# Mutating a minibinder against a bacterial thioesterase

The target is a thioesterase family protein from a Bacteroidales bacterium.

Target sequence: MKPSLTIDLHLEKKIKSEAKHSAMSYGSGLVDVFSTPAMVAHMEQTCNELLLEHMEETETSVGIEICVKHVKATPIGDYITCKAKITEIVKNKITFSVESYDSKGKIGEGIHKRAIINKELFLQGLKN

Starting binder sequence: GRPRFVLDSKGRLRPPYSPDDDDDDDVVARVRSYRDEDGDRVFRFSVRPEYAPRFTPESALALQ

Modelled complex:
């Protein structure tokens, strides 16, 4: 973990919602809308990207907790912005606030927690 | 909006028998998706940190 990793660091990440993000593509939706799984993935990706400049090359992060609401349906083709902010750092565990917006307003919000770990030691553990 | 699930140490997804029963030592992650009183979809996921690299929010959502 680099010394630049501090509370209140933030990142916005904007994507265009596409067919692959649709509730129909995740198997059970009857409407062509940006899905909850896609919103969660985008939030997780935004938090991971925020950490990249603040981790050593030997490190990675893994998601250990998420608790979010998805409060508004968004048509496919609209843009989604995730706003992530670091709210707590305890040892190697980083807590984020996350909010997601479409062109008309907020569509979801909650918290996400990630752990920063050593890549090589983790991969060695998986092989055992 | 789908049933509450847990993952065991072997990565098998199942409904919880009980949070406080004999299976608690084998439960490594918990997943819950539901609609709250306002109709908002809520997604909750947590995992023991030592198992986190194997089980992610995205992988838990994909199993539903």
């Amino acid at each position: 973990m680099k010394p630049s990793l501090t509370i209140d660091l933030h990142l916005e990440k904007k994507i265009k919602s596409e067919a692959k993000h649709s509730a129909m593509s995740y198997g059970s939706g009857l409407v062509d809308v940006f899905s909850t799984p896609a919103m969660v993935a985008h939030m997780e990706q935004t938090c991971n990207e925020l950490l990249l400049e603040h981790m050593e090359e030997t490190e990675t992060s893994v998601g250990i907790e998420i608790c979010v609401k998805h409060v508004k349906a968004t048509p496919i083709g609209d843009y989604i912005t995730c706003k992530a902010k670091i709210t707590e750092i305890v040892k190697n565990k980083i807590t984020f606030s996350v909010e997601s917006y479409d062109s008309k307003g907020k569509i979801g919000e909650g918290i996400h927690k990630r752990a920063i770990i050593n890549k090589e030691l983790f991969l060695q553990g998986l092989k055992n | 909006g789908r049933p509450r699930f847990v993952l065991d140490s072997k990565g098998r997804l199942r409904p919880p028998y009980s949070p406080d029963d004999d299976d608690d030592d084998d439960v490594v992650a918990r997943v819950r998706s539901y609609r709250d009183e306002d109709g908002d979809r809520v997604f909750r996921f947590s995992v023991r940190p030592e198992y986190a690299p194997r089980f992610t929010p995205e992988s838990a959502l994909a199993l539903q």

All structures and outcomes described here are computed predictions, not laboratory measurements.

## The pairing strand and the helices beside it

The first binder mutant is F45S/S46I. Phe45 forms a backbone hydrogen bond with target Ile66, and Ser46 brushes target Ile64 and Glu65. Predicted affinity decreases sharply from the starting design, which remains the running best. The mutant cannot be placed reliably on the target. Serine can make the same backbone bond, so the lost ring may have supported the strand, though S46I could also be responsible.

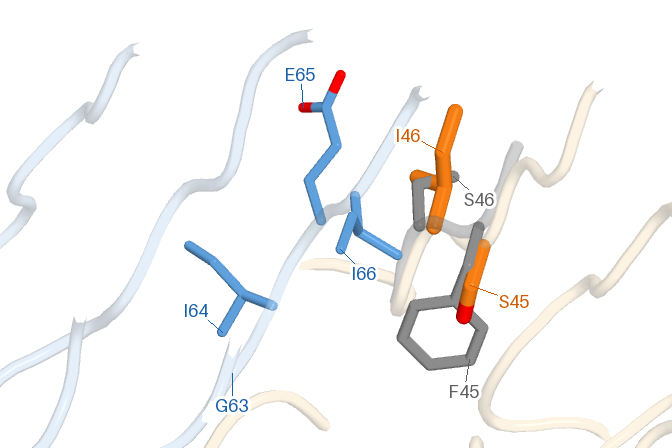
F45S/S46I near target Ile64, Glu65 and Ile66, with old side chains in gray, new ones in orange and target residues in blue. Dashes in these pictures mark polar contacts in a single prediction; the text goes by what most predictions agree on, which may be fewer bonds.

Next is P16V/D40N/P49L. Pro16 has no lasting target contact, Asp40 rests against target Val71, and Pro49 grazes target Ile64 and Lys93. The mutant ranks higher and becomes the running best. Asn40 keeps its contact, Leu49 lightly meets target Val62, Ile64, Asn92, Ala115 and Ile117, and binder Pro53 gains target Leu126. Binder Glu58 also no longer sits near the like charge of target Glu44. Wider nonpolar contact and less repulsion may both help, but no mutation can be credited alone.

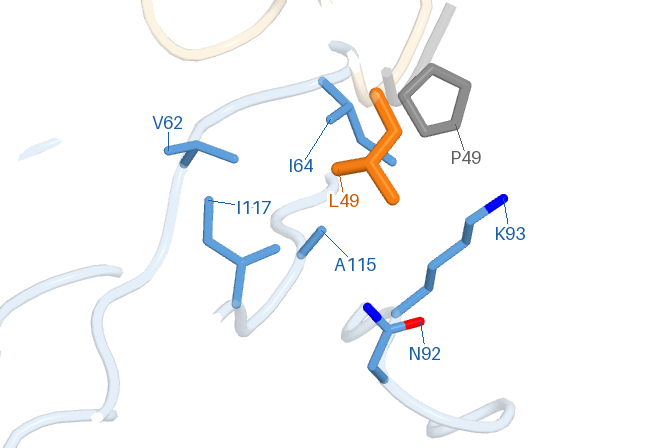
P49L among target Val62, Ile64, Asn92, Lys93, Ala115 and Ile117.

In F43V/S46R/E58L, the original Phe43 lies against target Ile66 and pairs its backbone with target Val68. Ser46 contacts target Glu65, and Glu58 hydrogen-bonds to target Tyr26. Computed binding is essentially unchanged, and the mutations are not kept. Val43 retains only the backbone bond, Arg46 still meets target Glu65, and Leu58 leans on target Tyr26 and Pro37. Gains elsewhere may offset the missing ring.

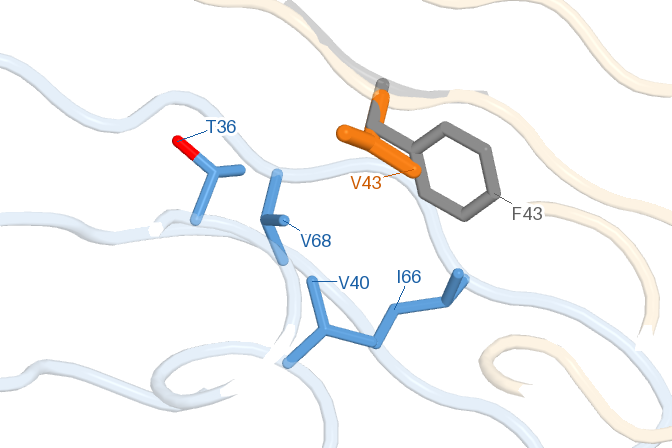
F43V beside target Thr36, Val40, Ile66 and Val68.

R44G/R54E/L61Y spans the strand and both helices. Arg44 lies against target Cys67, Arg54 skims target Leu126 and Asn128, and Leu61 covers target Pro37 and Val40. The calculation strongly disfavors this mutant and finds no dependable binding mode. Glycine may loosen the strand, or tyrosine may crowd the target helix.

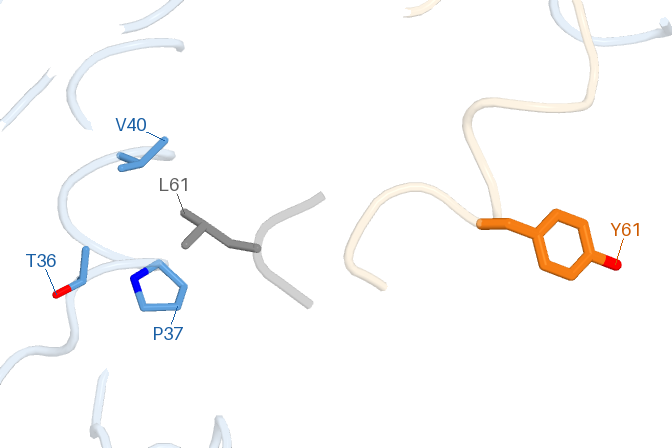
L61Y, overlaid on the earlier design's pose, near target Thr36, Pro37 and Val40.

With D36F/N40V/R54Q/P57A, four binder positions change. Asp36 grazes target Lys69, Asn40 contacts target Val71, Arg54 skims target Leu126 and Asn128, and Pro57 sits against target Glu44 and Ile66. Computed binding goes down steeply. The placement becomes uncertain, so contacts cannot identify the cause, though losing proline's rigid ring is one possibility.

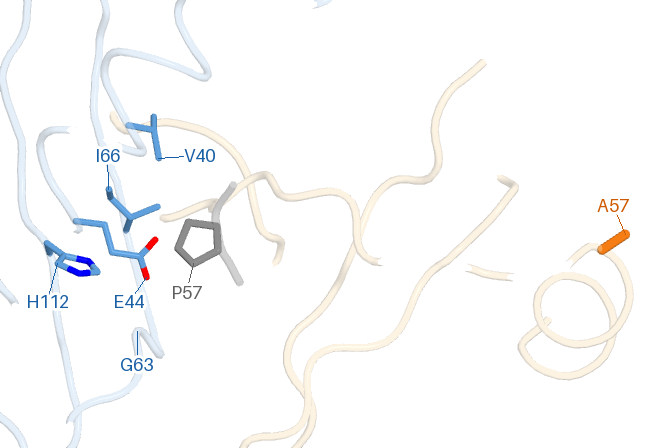
P57A, overlaid on the earlier design's pose, near target Glu44, Ile66 and His112.

R44H/F45A/L49I alters Arg44, which contacts target Cys67, and Phe45, which pairs with target Ile66. It also replaces Leu49, at the edge of the patch around target Ile64 and Ile117. The mutant ranks far lower, with no trustworthy bound arrangement. As in the first mutant, removing the ring at binder position 45 is a plausible contributor.

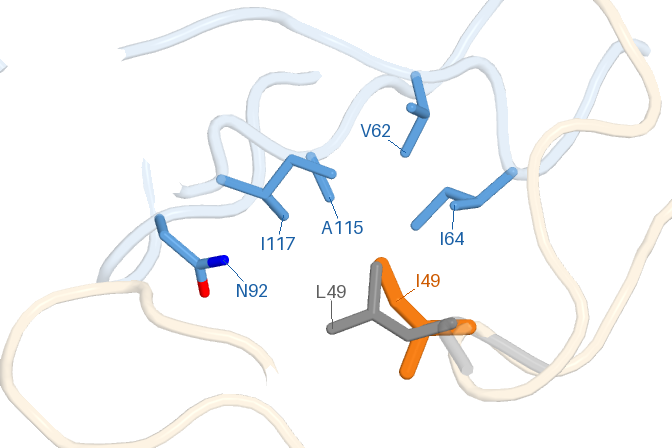
L49I beside target Val62, Ile64, Asn92, Ala115 and Ile117.

## Around the target helix from Thr36 to Glu44

R41L/E58A removes two charges from the binder. Arg41 contacts target Thr36 and pairs its backbone with target His70, while Glu58 hydrogen-bonds to target Tyr26. Predicted affinity increases, and both mutations join the running best. Leu41 preserves the arginine's contacts. Ala58 nestles against target Val40 and Ala41, and its backbone hydrogen-bonds to target Glu44. Binder Phe43 adds packing with target Val40 and Val68, and binder Ala62 reaches target Tyr26. A small, neutral residue probably lets the helices sit closer, although Leu41 may share the credit.

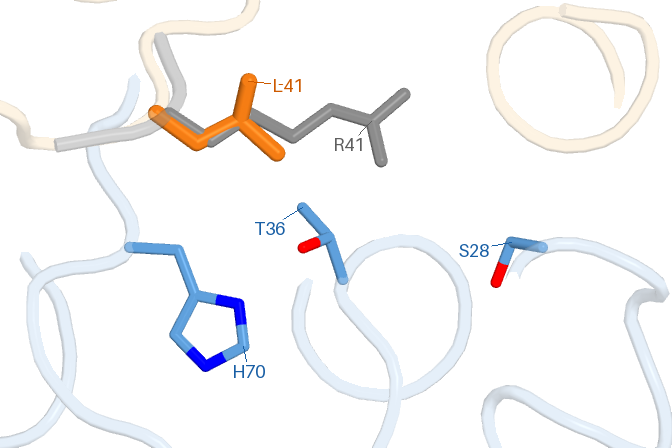
R41L with target Ser28, Thr36 and His70.

L41Y/F43Y/F45H/L49W puts a new aromatic side chain at each of four sites. Leu41, Phe43 and Phe45 pair with target His70, Val68 and Ile66, respectively, and Leu49 skirts the patch around target Ile64. Predicted affinity decreases greatly, and no reliable complex emerges. Added bulk and polar ring atoms may fit poorly, particularly where Phe43 meets the nonpolar target residues Val40, Ile66 and Val68.

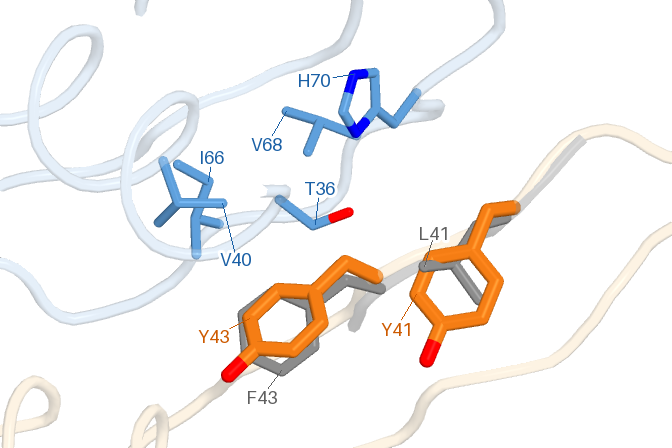
F43Y and L41Y near target Thr36, Val40, Ile66, Val68 and His70.

## The target's strand and C-terminal end

In F45Y/L49E/Y51F/A52L, the outgoing Phe45 pairs with target Ile66, and Leu49 brushes the patch around target Ile64. Tyr51 contacts target Asn128, and Ala52 contacts target Val62. This mutant ranks much lower, and the binder shifts. Tyr45 hydrogen-bonds to target Glu44 and lies along target Gly63 through Ile66, while Leu52 meets target Ile64 and Lys93. However, Glu49 and Phe51 have no lasting partners, binder Pro53 leaves target Phe122 and Leu126, and binder Phe43 loses packing with target Val68. The new contacts apparently cannot repay what the shift costs.

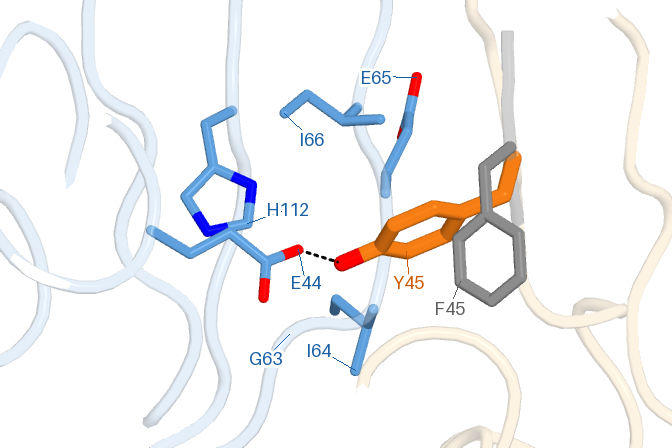
F45Y beside target Glu44, Gly63 through Ile66, and His112.

F43V/R54G/L61I reaches three separate patches. Phe43 sits among target Val40, Ile66 and Val68, and Leu61 covers target Thr36 and Pro37. Arg54 now lies against target Leu126 and Asn128, hydrogen-bonding to the latter's backbone. Computed binding goes down markedly. Val43 keeps its backbone bond but trades the nonpolar cluster for target Thr36, Gly54 loses contact, and Ile61 only grazes its partners. Since F43V appeared earlier without a net penalty, the accumulated losses may explain the drop.

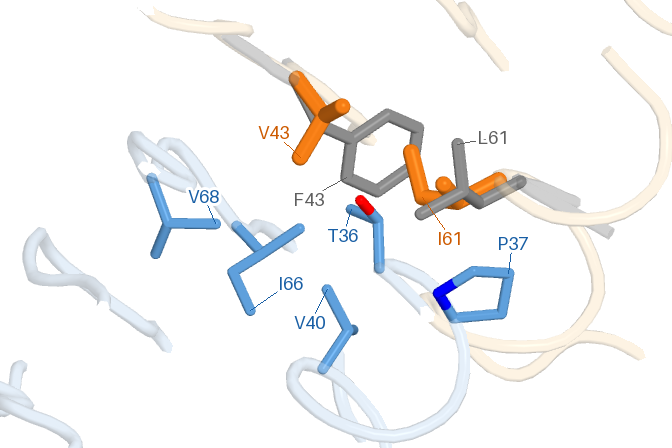
F43V and L61I near target Thr36, Pro37, Val40, Ile66 and Val68.

N40R/F45V changes Asn40, which rests on target Val71, and Phe45, the backbone partner of target Ile66. The pair is heavily disfavored by the calculation, leaving the binder's position unresolved. Arg40 could be repelled by target Lys69. Valine generally suits strands, so any harm at binder position 45 more likely reflects the missing ring.

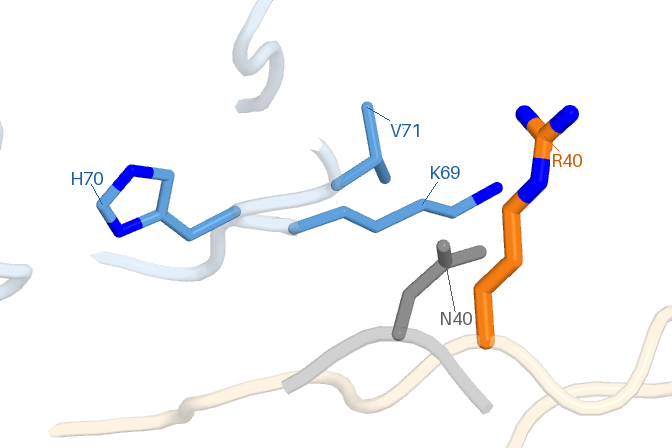
N40R beside target Lys69, His70 and Val71.

F43V/V47M also stays within the strand. Phe43 contacts target Val40, Ile66 and Val68, while Val47 both pairs with and leans against target Ile64. The result is a large decrease in predicted affinity. Both backbone bonds survive, but Val43 packs only against target Val68, and Met47 loses the side-chain contact. Binder Leu61 leaves target Thr36 and Pro37, although binder Phe45 gains packing with target Ile64 and Ile66, and Leu49 with target Ala115. Methionine may fit poorly, or Phe43 may matter more now that it has more partners.

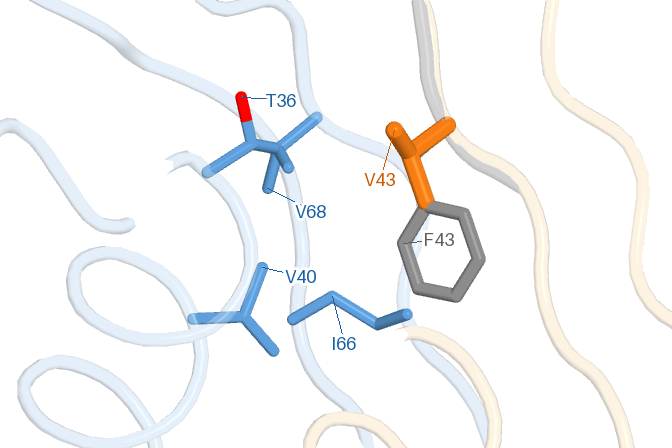
F43V with target Thr36, Val40, Ile66 and Val68.

## The flanks of the strand pair

R44T/A58E/L61R includes a return to glutamate at binder position 58. Arg44 contacts target Cys67, Ala58 meets target Val40, Ala41 and Glu44, and Leu61 covers target Thr36 and Pro37. The mutant ranks far lower than the running best and has no well-defined placement. Two long, charged side chains probably suit this close, largely nonpolar helix contact poorly, and target Glu44 may repel Glu58.

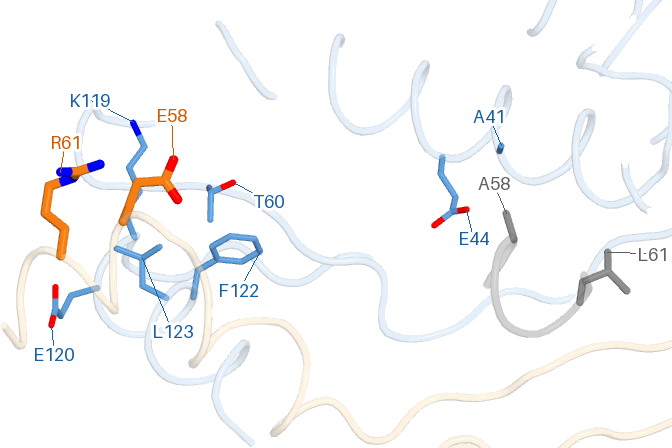
A58E and L61R, overlaid on the earlier design's pose, with target residues including Ala41, Glu44 and Phe122.

In L41F/L49I/Y51A/R54Y, the original Leu41 contacts target Thr36 and His70, and Leu49 skims the patch around target Ile64. Tyr51 and Arg54 both meet target Asn128, with Arg54 also against target Leu126. Computed binding goes down substantially. Phe41 keeps the same partners, and Ile49 settles against target Ile64, Ala115 and Ile117. Yet Ala51 loses contact, and Tyr54 retains only target Leu126. Binder Phe43 also loses packing with target Val40 and Val68, as does Pro53 with target Leu126. These scattered losses seem to outweigh the local gain.

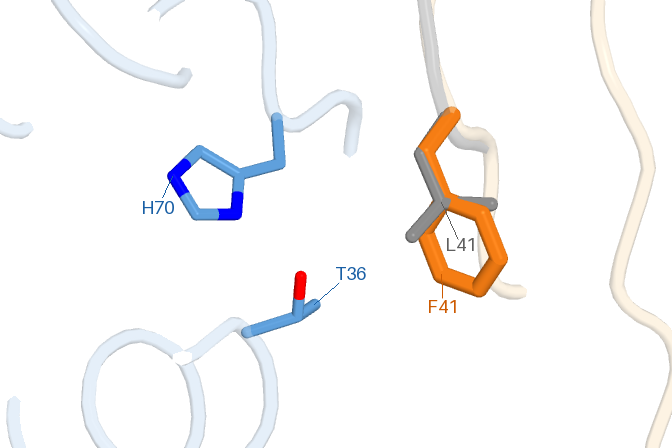
L41F beside target Thr36 and His70.

L41A/F43M/L49Q/Y51F replaces Leu41 beside target Thr36, Phe43 among target Val40, Ile66 and Val68, Leu49 near target Ile64, and Tyr51 against target Asn128. The calculation disfavors it, though less severely than the preceding mutant. Binder Ala41 and Met43 keep their backbone bonds, but their only packing is between Met43 and target Ile66. Gln49 hydrogen-bonds to target Asn92 and contacts target Ala115 and Ile117, while Phe51 has no stable partner. Thinner packing along the strand and at the target's end is a likely cost.

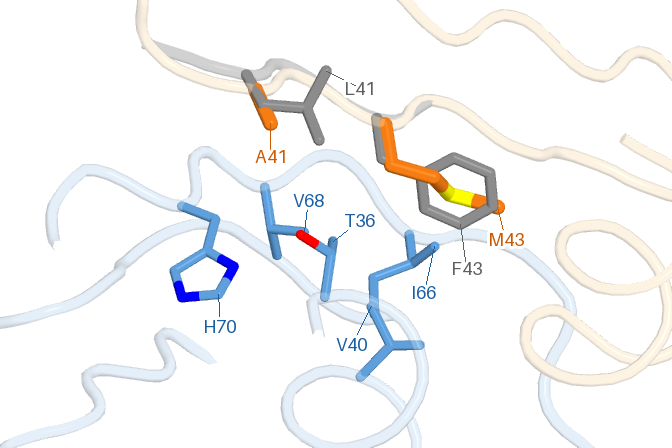
F43M and L41A near target Thr36, Val40, Ile66, Val68 and His70.

## The binder's loops

R2A/K10E/T56D/Q64L changes only loop residues. Binder Arg2, Lys10 and Gln64 have no persistent target contact, and Thr56 brushes target Glu44. Computed binding goes up, making this the running best. Ala2, Glu10 and Leu64 still lack stable partners, and Asp56 places a negative charge near target Glu44, which would ordinarily be unfavorable. The contacts do not explain this gain.

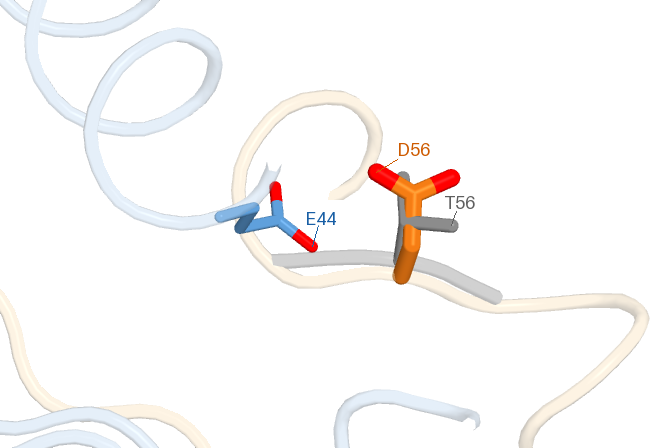
T56D beside target Glu44.

## The whole interface

The best design overall carries R2A/K10E/P16V/D40N/R41L/P49L/T56D/E58A/Q64L. It ranks far higher than the start, and its interface is predicted with confidence.

Final binder sequence: GAPRFVLDSEGRLRPVYSPDDDDDDDVVARVRSYRDEDGNLVFRFSVRLEYAPRFDPASALALL

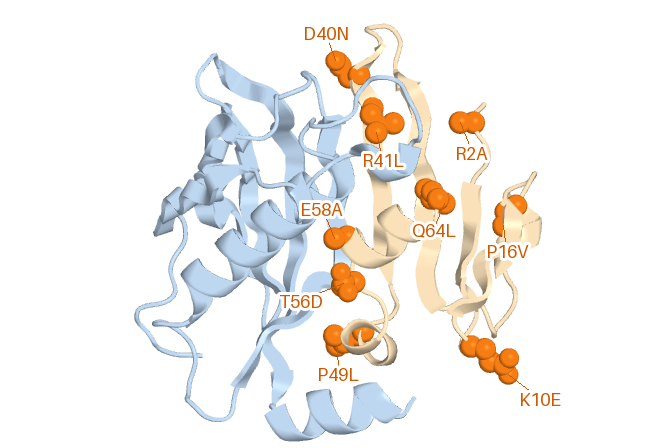
The final complex, with the target in pale blue, the binder in pale orange and side chains that differ from the start as orange spheres.

The predictions favor a binder strand whose positions 41, 43, 45 and 47 pair with the backbone of target His70, Val68, Ile66 and Ile64. Side-chain preferences are inferences, since every mutant combines mutations. The favored strand has leucine at 41, phenylalanine at 43 for the target's nonpolar cluster, and compact valine at 47. Every mutant replacing binder Arg44 or Phe45 ranks far lower.

On the binder's helices, the calculation favors Pro57, a small neutral residue at 58 and leucine at 61 against the target helix from Thr36 to Glu44. It also favors small Ala52 against target Val62, with Tyr51, Pro53 and Arg54 holding the target's C-terminal end. The predictions argue against shrinking Phe45 or making it polar, placing long charged side chains at binder positions 58 and 61, and gaining contacts in one patch at the expense of several others.